# Refining a minibinder against FtsK

The target is cell division protein FtsK from Pseudonocardiaceae.

Target sequence: MDDVEGSTLLADIASIFGADEDKLWSETVVSRLAELRPSVYGPWAEQESKAMAAQLAATLKPYGVRTGQVWGTDSATGKGANRRGITRDDITGAITDGD

Starting binder sequence: DELSEKEFKAAAKEAGRLMKKFTKGDDAAEYERFARRLGNAPPEEAAELAEEMLNIEENDEEETPEEKRLLKKLKKILKKILKYLKKKIKKKNQ

A model of the two together, with the target as the first chain:
């Protein structure tokens, strides 16, 4: 696998956080990545949300980022829930520690 | 097991502490707000929040033993809180 792809992954994830967003569900991350680079991430978004979360978790593991439970609001229902996700700090920390 | 009002207030505070340990994110004010709403909001609102907090996507393969332990504790206390609130709503409607 190309080393540039892993370095691009963390930068891509950091880029899709909105200015006021400090944590995101994995499904949101995957969906935004698929919009950012459809040829690379599009296939990730063609899965059920649980599979999207598993994909992201597996891909981030080599960089020392673990997904965890994130409190969020389901936009379709307006109700709160805990789903797997990450924080911006997880990603910026991994970029810094990637040395 | 039926909670007294004092026990319910303590349980709401404990639920907030468990949420802080269970979920990612560093905003202590968020978890204090959760605890406050559980313990002090109208019982219908607090019950809805407790149900939302119980809406947890479990992933047995990705969860550490500590996360599983916290999940069990959190579920147990939230279910006791919810039982108390539902009885209060039912009595209020009589």
């Amino acid at each position: 696998m190309d080393d540039v792809e892993g370095s691009t992954l963390l930068a891509d994830i950091a880029s899709i956080f909105g200015a006021d967003e400090d944590k995101l569900w994995s499904e949101t991350v995957v969906s935004r990545l698929a919009e950012l680079r459809p040829s690379v991430y599009g296939p990730w978004a063609e899965q059920e949300s649980k599979a999207m979360a598993a994909q992201l978790a597996a891909t981030l593991k080599p960089y020392g980022v673990r997904t965890g439970q994130v409190w969020g609001t389901d936009s379709a229902t307006g109700k709160g829930a805990n789903r797997r996700g990450i924080t911006r700090d997880d990603i910026t920390g991994a970029i810094t520690d990637g040395d | 097991d039926e909670l007294s009002e004092k026990e319910f207030k303590a349980a709401a505070k404990e639920a907030g502490r468990l949420m802080k340990k269970f979920t990612k994110g560093d905003d202590a004010a968020e978890y204090e707000r959760f605890a406050r709403r559980l313990g002090n909001a109208p019982p219908e609102e607090a019950a809805e929040l407790a149900e939302e907090m119980l809406n947890i996507e479990e992933n047995d393969e990705e969860e550490t033993p500590e996360e599983k332990r916290l999940l069990k504790k959190l579920k147990k206390i939230l279910k006791k809180i919810l039982k108390y609130l539902k009885k209060k709503i039912k009595k209020k409607n009589q």

The structures and binding effects described here, however plausible, are computed predictions rather than measurements.

## The first loop and its flanking helices

Step 1 is the binder swap D27S, and predicted binding goes up. Neither aspartate nor serine at this loop position makes a steady contact with the target. Elsewhere, binder F22 settles against target N82, while the backbone of binder M53 loses its hydrogen bond to that residue. These contacts do not explain the gain. D27S is kept, and this design becomes the reference, the best so far, on which the next swaps are made.

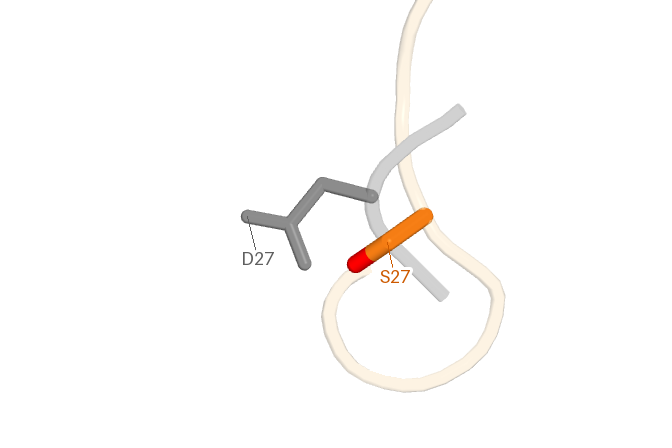
D27S, with no target residue near enough to draw; close-ups show the old side chain in gray, the new one in orange and target residues in blue. Throughout, dashed lines are the polar contacts of just the one model drawn; the text follows the consensus of the predictions, so the two can differ.

With F22I/E30V/L49F in place for step 2, the target is predicted to be engaged far worse than by the reference. In the first helix, I22 still meets target Q69 but no longer target N82. V30, in the second, loses a faint contact with target K23, and F49, in the third, rests on target W71 as leucine did. Binder T23 also leaves target Q69. No single swap can be blamed, and none is kept.

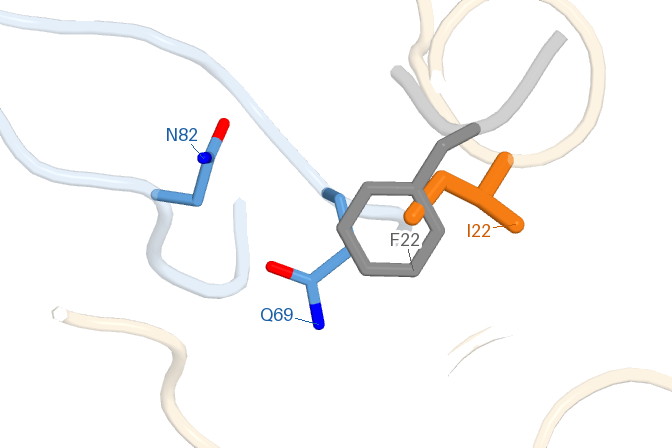
F22I beside target Q69 and N82.

## Around target W71 and R84

Should F34Y/E58R/E62K be adopted in step 3, the target is expected to be held more weakly. Binder Y34 adds a hydrogen bond to target W71, and loop position 58 only grazes target K50 either way. Further along that loop, K62 gives up the salt bridge to target R84. Placing a positive charge near an arginine is a plausible cost, though it is not tested alone. The reference stands.

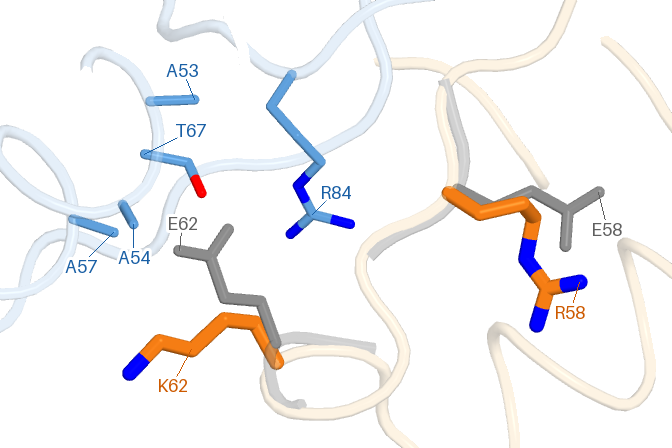
E62K and E58R with target A53, A54, A57, T67 and R84.

Step 4 checks E52Q, and predicted affinity comes out about flat. In the binder's third helix, Q52 still lies against target K79 and G80, loses contact with target W71, and hydrogen-bonds to the G80 backbone. Glutamine has the reach of glutamate without the charge, so the charge seems dispensable here. The reference keeps E52.

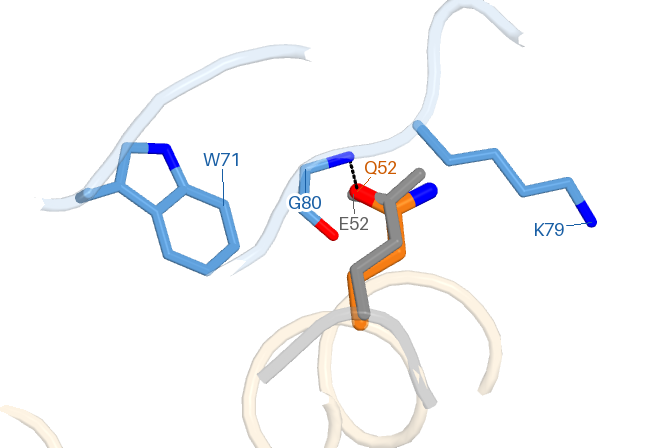
E52Q with target W71, K79 and G80.

If you make T23K/E52I/M53F in step 5, predicted binding drops sharply. In the reference, binder T23 touches target Q69, binder E52 and M53 both lean on target W71, and E52 also meets target K79 and G80. The variant cannot be placed reliably on the target, so there are no new contacts to interpret. It is discarded.

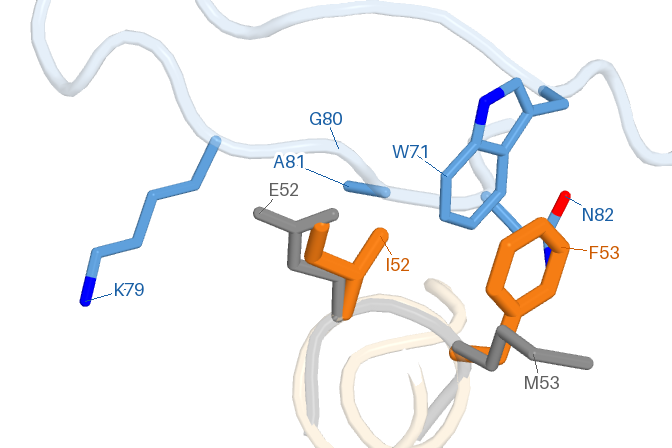
E52I and M53F, with the variant laid onto the earlier design's pose, near target W71, K79, G80, A81 and N82.

## The long loop and the target's basic residues

For step 6, note D26S/E57Q/E62D: modelled binding goes up. Binder S26 gives up a salt bridge to target K23. Binder Q57 preserves the hydrogen bonds to target S49, Q69, N82 and R84, adds packing against R84, and removes a negative charge that sat near target E27. The shorter D62 keeps its salt bridge to target R84, nestles against target A57 and T67, and hydrogen-bonds with T67 and neighbouring R66.

Binder N59 and E63 also pick up target R84, and binder M53 regains its backbone bond to target N82. Relief of charge repulsion may contribute, but the swaps arrive together, and all three enter the new reference.

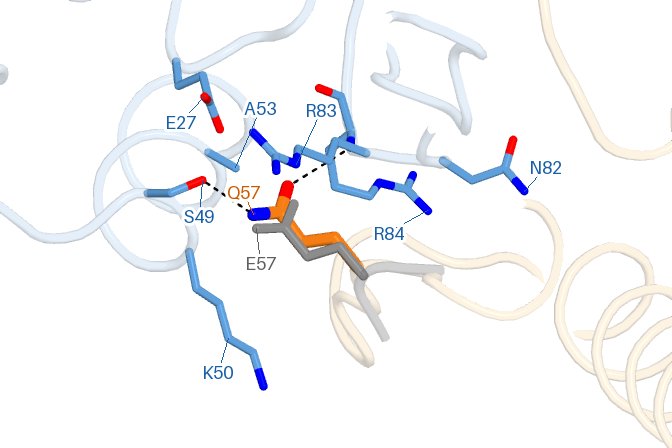
E57Q among target E27, S49, N82, R83 and R84.

With E63A in place for step 7, the target is engaged about as well as by the reference, according to the prediction. Alanine cannot form the salt bridge that this loop glutamate made with target R84. That bridge appears to be spare, perhaps because binder D62 and E67 pair with the same arginine. The swap is not kept.

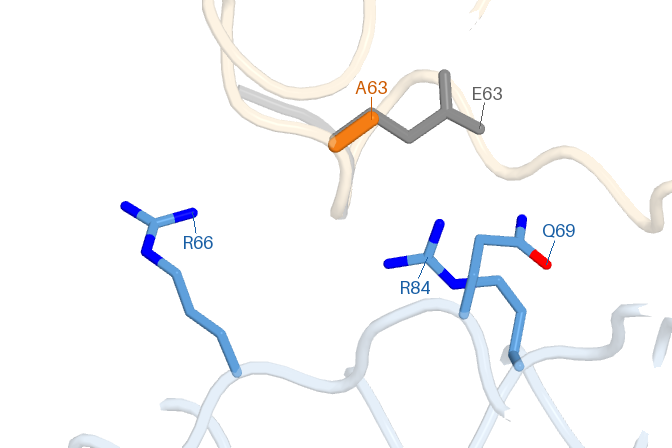
E63A near target R66, Q69 and R84.

Should step 8's E30D/E63Q/E67R be adopted, the computed hold on the target will be far weaker. Beforehand, binder E30 pairs with target K23, while binder E63 and the fourth helix's E67 pair with target R84. Afterwards, no dependable binding arrangement emerges. Since position 63 tolerates losing its charge, suspicion falls on the charge reversal at 67, the shortening at 30, or the combination. The reference is unchanged.

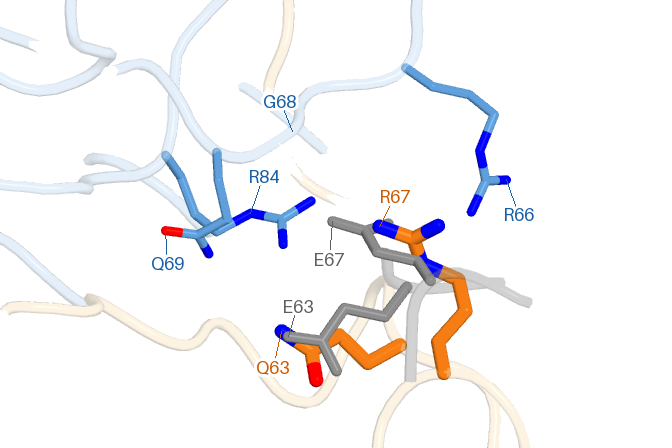
E67R and E63Q with target R66, G68, Q69 and R84.

Step 9 checks E30I/F34W/E63F, and predicted affinity is far down. Hydrophobic side chains replace the acids that paired with target K23 and R84, and a larger ring replaces the phenylalanine against target W71. Lost charge pairing and crowding are both possible, but the modelled complex is too uncertain to tell. None of these swaps goes forward.

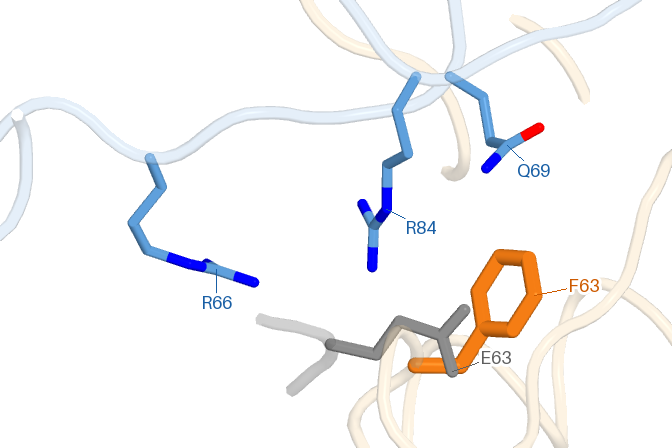
E63F beside target R66, Q69 and R84.

## The target strands carrying W71 and G80

If you make E52I alone in step 10, predicted binding falls steeply. Binder E52 lies along target W71, K79 and G80 and hydrogen-bonds to the G80 backbone, whereas I52 merely brushes G80. Binder F34, M53 and N55 lose contacts with target W71, N82 and A81, respectively, and a new salt bridge from binder E48 to target K79 does not compensate. A branched, nonpolar side chain here seems to unseat the surrounding patch, so E52 stays.

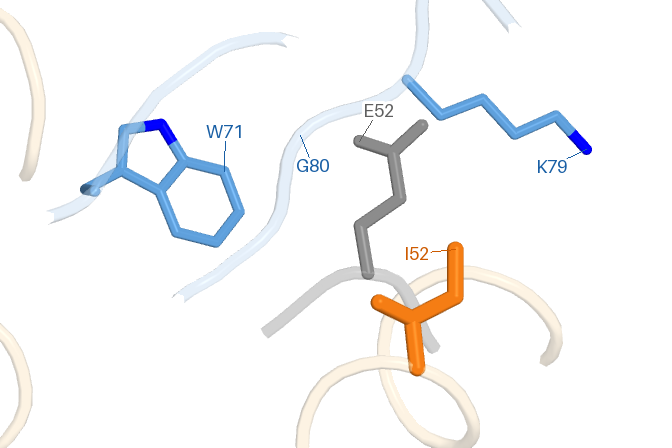
E52I with target W71, K79 and G80.

For step 11, note G25W/F34Q/E58N: computed binding goes down. The binder's new loop residue W25 reaches target W71, but Q34 loses the contact that phenylalanine made there, and position 58 remains marginal. Binder K24 loses its hydrogen bond to target R66, and binder E30 its salt bridge to target K23. A ring supplied from the loop may be no substitute for one on the helix, although the swaps are not separated. All are dropped.

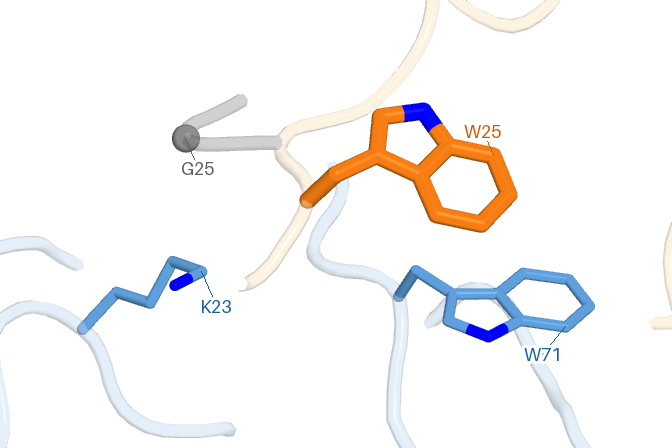
G25W, with the old binder laid onto the new pose, near target K23 and W71.

## The long loop along target Q69, N82 and R84

With D62E in place for step 12, predicted engagement is about as good as the reference's. The longer E62 retains contact with target A57 and a backbone hydrogen bond to target R66, but loses target T67 and R84. Those interactions apparently add little on balance, which suggests that E62D was not the main source of the gain in step 6. The reference keeps D62.

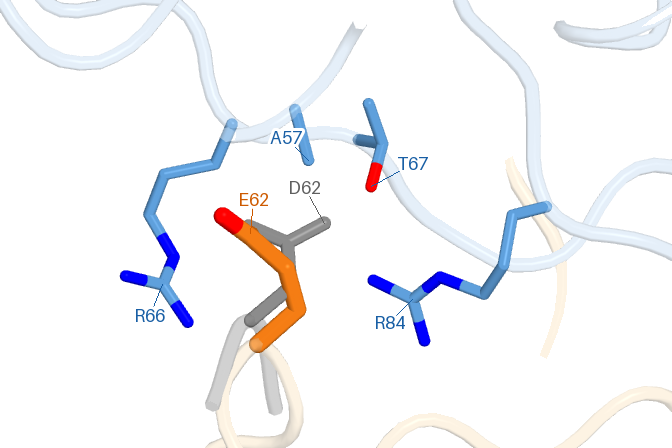
D62E among target A57, R66, T67 and R84.

Should I56V be adopted in step 13, the target is expected to be held about equally tightly. Binder I56 rests against target N82, while the smaller valine only skims it and target Q69. Binder D62's packing and E63's salt bridge with target R84 also lapse. Close packing at this loop position seems optional, but the swap offers no advantage and is left out.

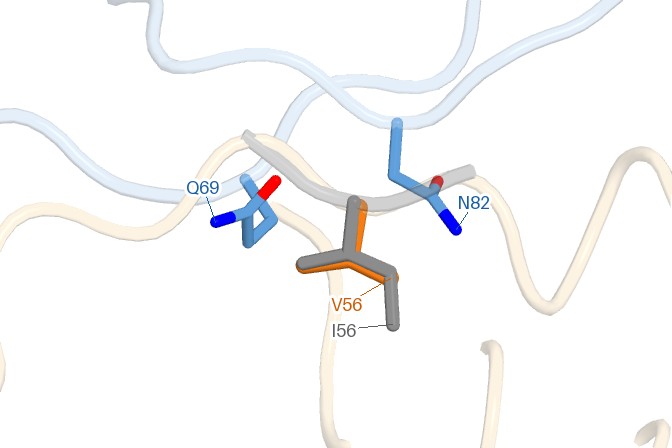
I56V beside target Q69 and N82.

Step 14 checks E30D/M53A/I56L, and modelled affinity registers a large fall. Binder D30 no longer reaches target K23. Binder A53 keeps the backbone bond to target N82 but loses methionine's packing against target W71, and binder F34 comes off that ring too. L56 meets target N82 as isoleucine did. Uncovering the tryptophan is a reasonable suspect, though unproven, and the reference stands.

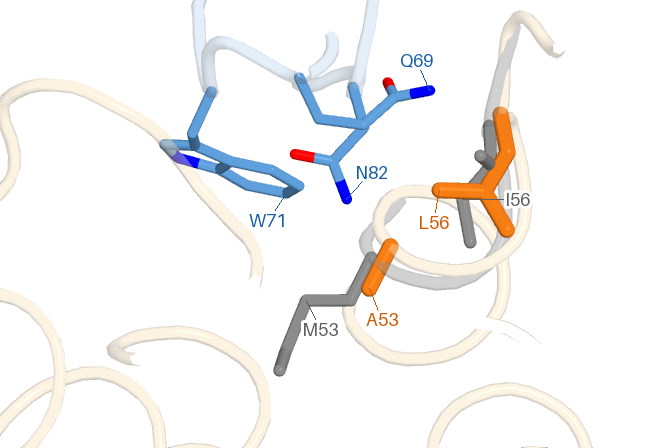
M53A and I56L with target Q69, W71 and N82.

If you make F22L/Q57S/E58L in step 15, predicted binding goes down a long way. Binder L22 scarcely reaches target Q69, and L58 has no stable partner. Binder S57 loses glutamine's network with target S49, N82, R83 and R84, while binder E52 and M53 lose their hydrogen bonds to target G80 and N82. A long side chain at 57 may help position the loop's backbone, though the other swaps could share the blame. The set is discarded.

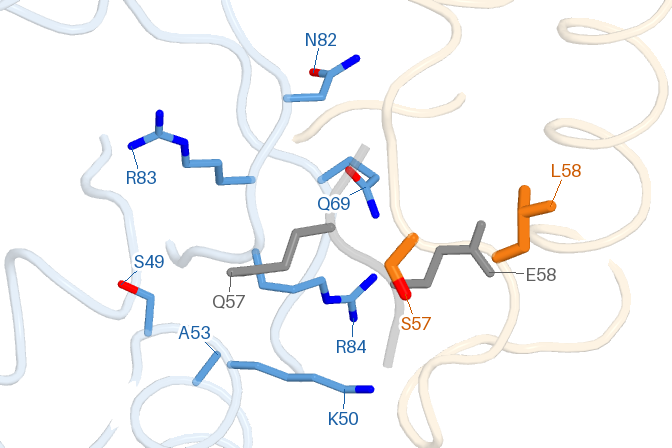
Q57S and E58L among target S49, K50, Q69, N82, R83 and R84.

## The binder helices and the target strand from K79 to R83

For step 16, note F22L/F34Y/I56M: predicted binding goes down. The new side chains still meet target Q69, W71 and N82, respectively. Binder K24 gains contact with target T67, and binder D62 stops packing against target R84. Such modest shifts leave the loss unexplained, and the swaps are not kept.

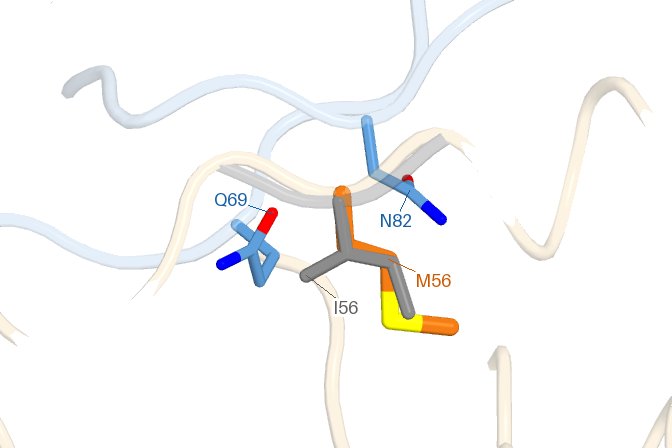
I56M beside target Q69 and N82.

With F22V/E52Q/N55D in place for step 17, the target is predicted to be engaged better than by the reference. Binder V22 only grazes target Q69, and Q52 preserves glutamate's contacts with target W71, K79 and G80. In the loop, D55 keeps asparagine's packing against target A81 and backbone pairing with target N82, and adds a salt bridge to target R83. That charge pair is an attractive explanation, since E52Q alone was neutral earlier, but N55D is not isolated. All three swaps enter the new reference.

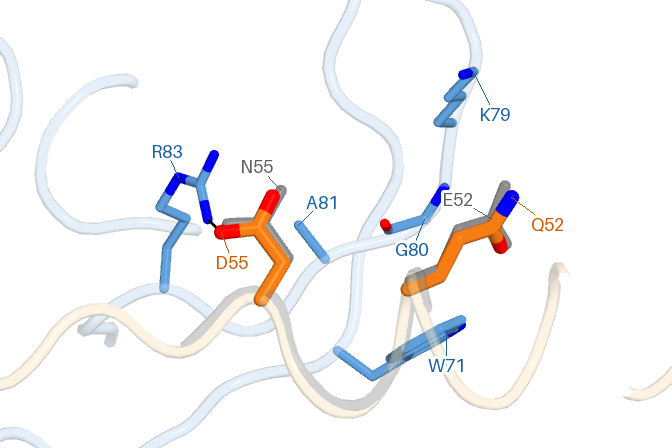
E52Q and N55D with target W71, K79, G80, A81 and R83.

Should Q52L be adopted in step 18, the target is expected to be held more weakly. Leucine retains target K79 but loses target W71 and G80, and its side chain cannot hydrogen-bond. Binder D55 leaves target A81, and binder I56 and Q57 lose contacts with target N82, although binder E48 gains a salt bridge to target K79. As with isoleucine, a nonpolar residue at 52 appears to loosen the adjoining loop. Q52 stays.

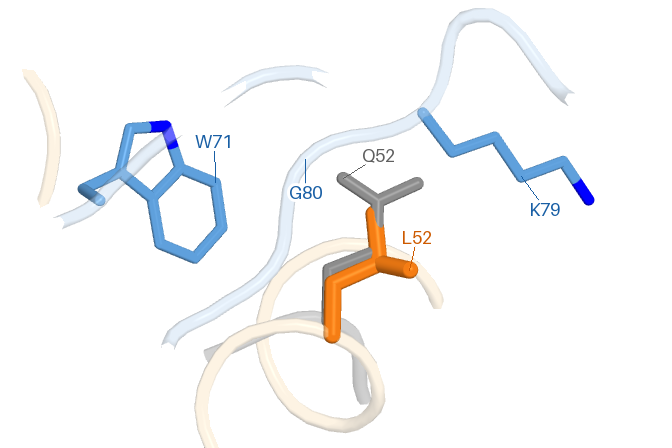
Q52L with target W71, K79 and G80.

## The whole interface

The best design carries F22V/D26S/D27S/E52Q/N55D/E57Q/E62D. It has a confidently modelled interface and is predicted to bind far better than the starting binder.

Final binder sequence: DELSEKEFKAAAKEAGRLMKKVTKGSSAAEYERFARRLGNAPPEEAAELAEQMLDIQENDEDETPEEKRLLKKLKKILKKILKYLKKKIKKKNQ

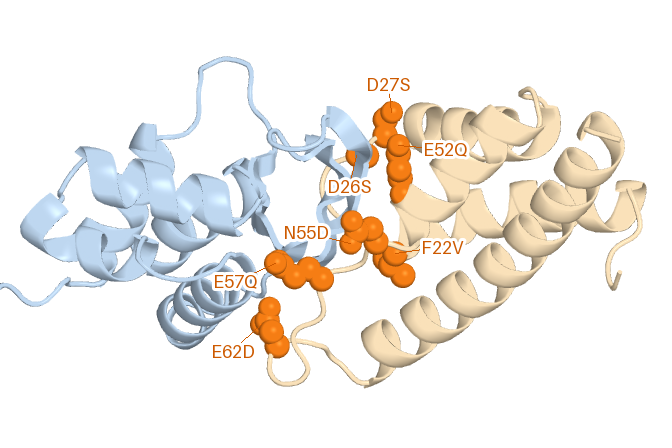
The whole final complex, with the target pale blue, the binder pale orange and the side chains that differ from the start as orange spheres.

The predictions favor a binder that surrounds target W71 with hydrophobic side chains, here M19, F34, L49 and M53. Every variant that alters F34, L49 or M53 fares worse, though always alongside other swaps. The clearest preference is at binder position 52, where a long polar residue, glutamine or glutamate, can hydrogen-bond to the backbone of target G80.

Along target N82 to R84, the favored binder loop pairs backbone to backbone through positions 55 and 57, with aspartate at 55 facing target R83 and neutral glutamine at 57 near target E27. Acids at binder 62, 63 and 67 complement target R84, though the bridge from either 62 or 63 seems expendable. Binder K24, never varied, ties the first loop to target Q69 and D90. Binder position 22 needs no aromatic ring, and position 56 accepts a smaller aliphatic residue.

The predictions argue most directly against isoleucine or leucine at binder position 52. More tentatively, because the evidence comes from combined swaps, they also argue against small side chains at 53 or 57, replacing binder E30 or F34, and placing positive charges opposite target R84.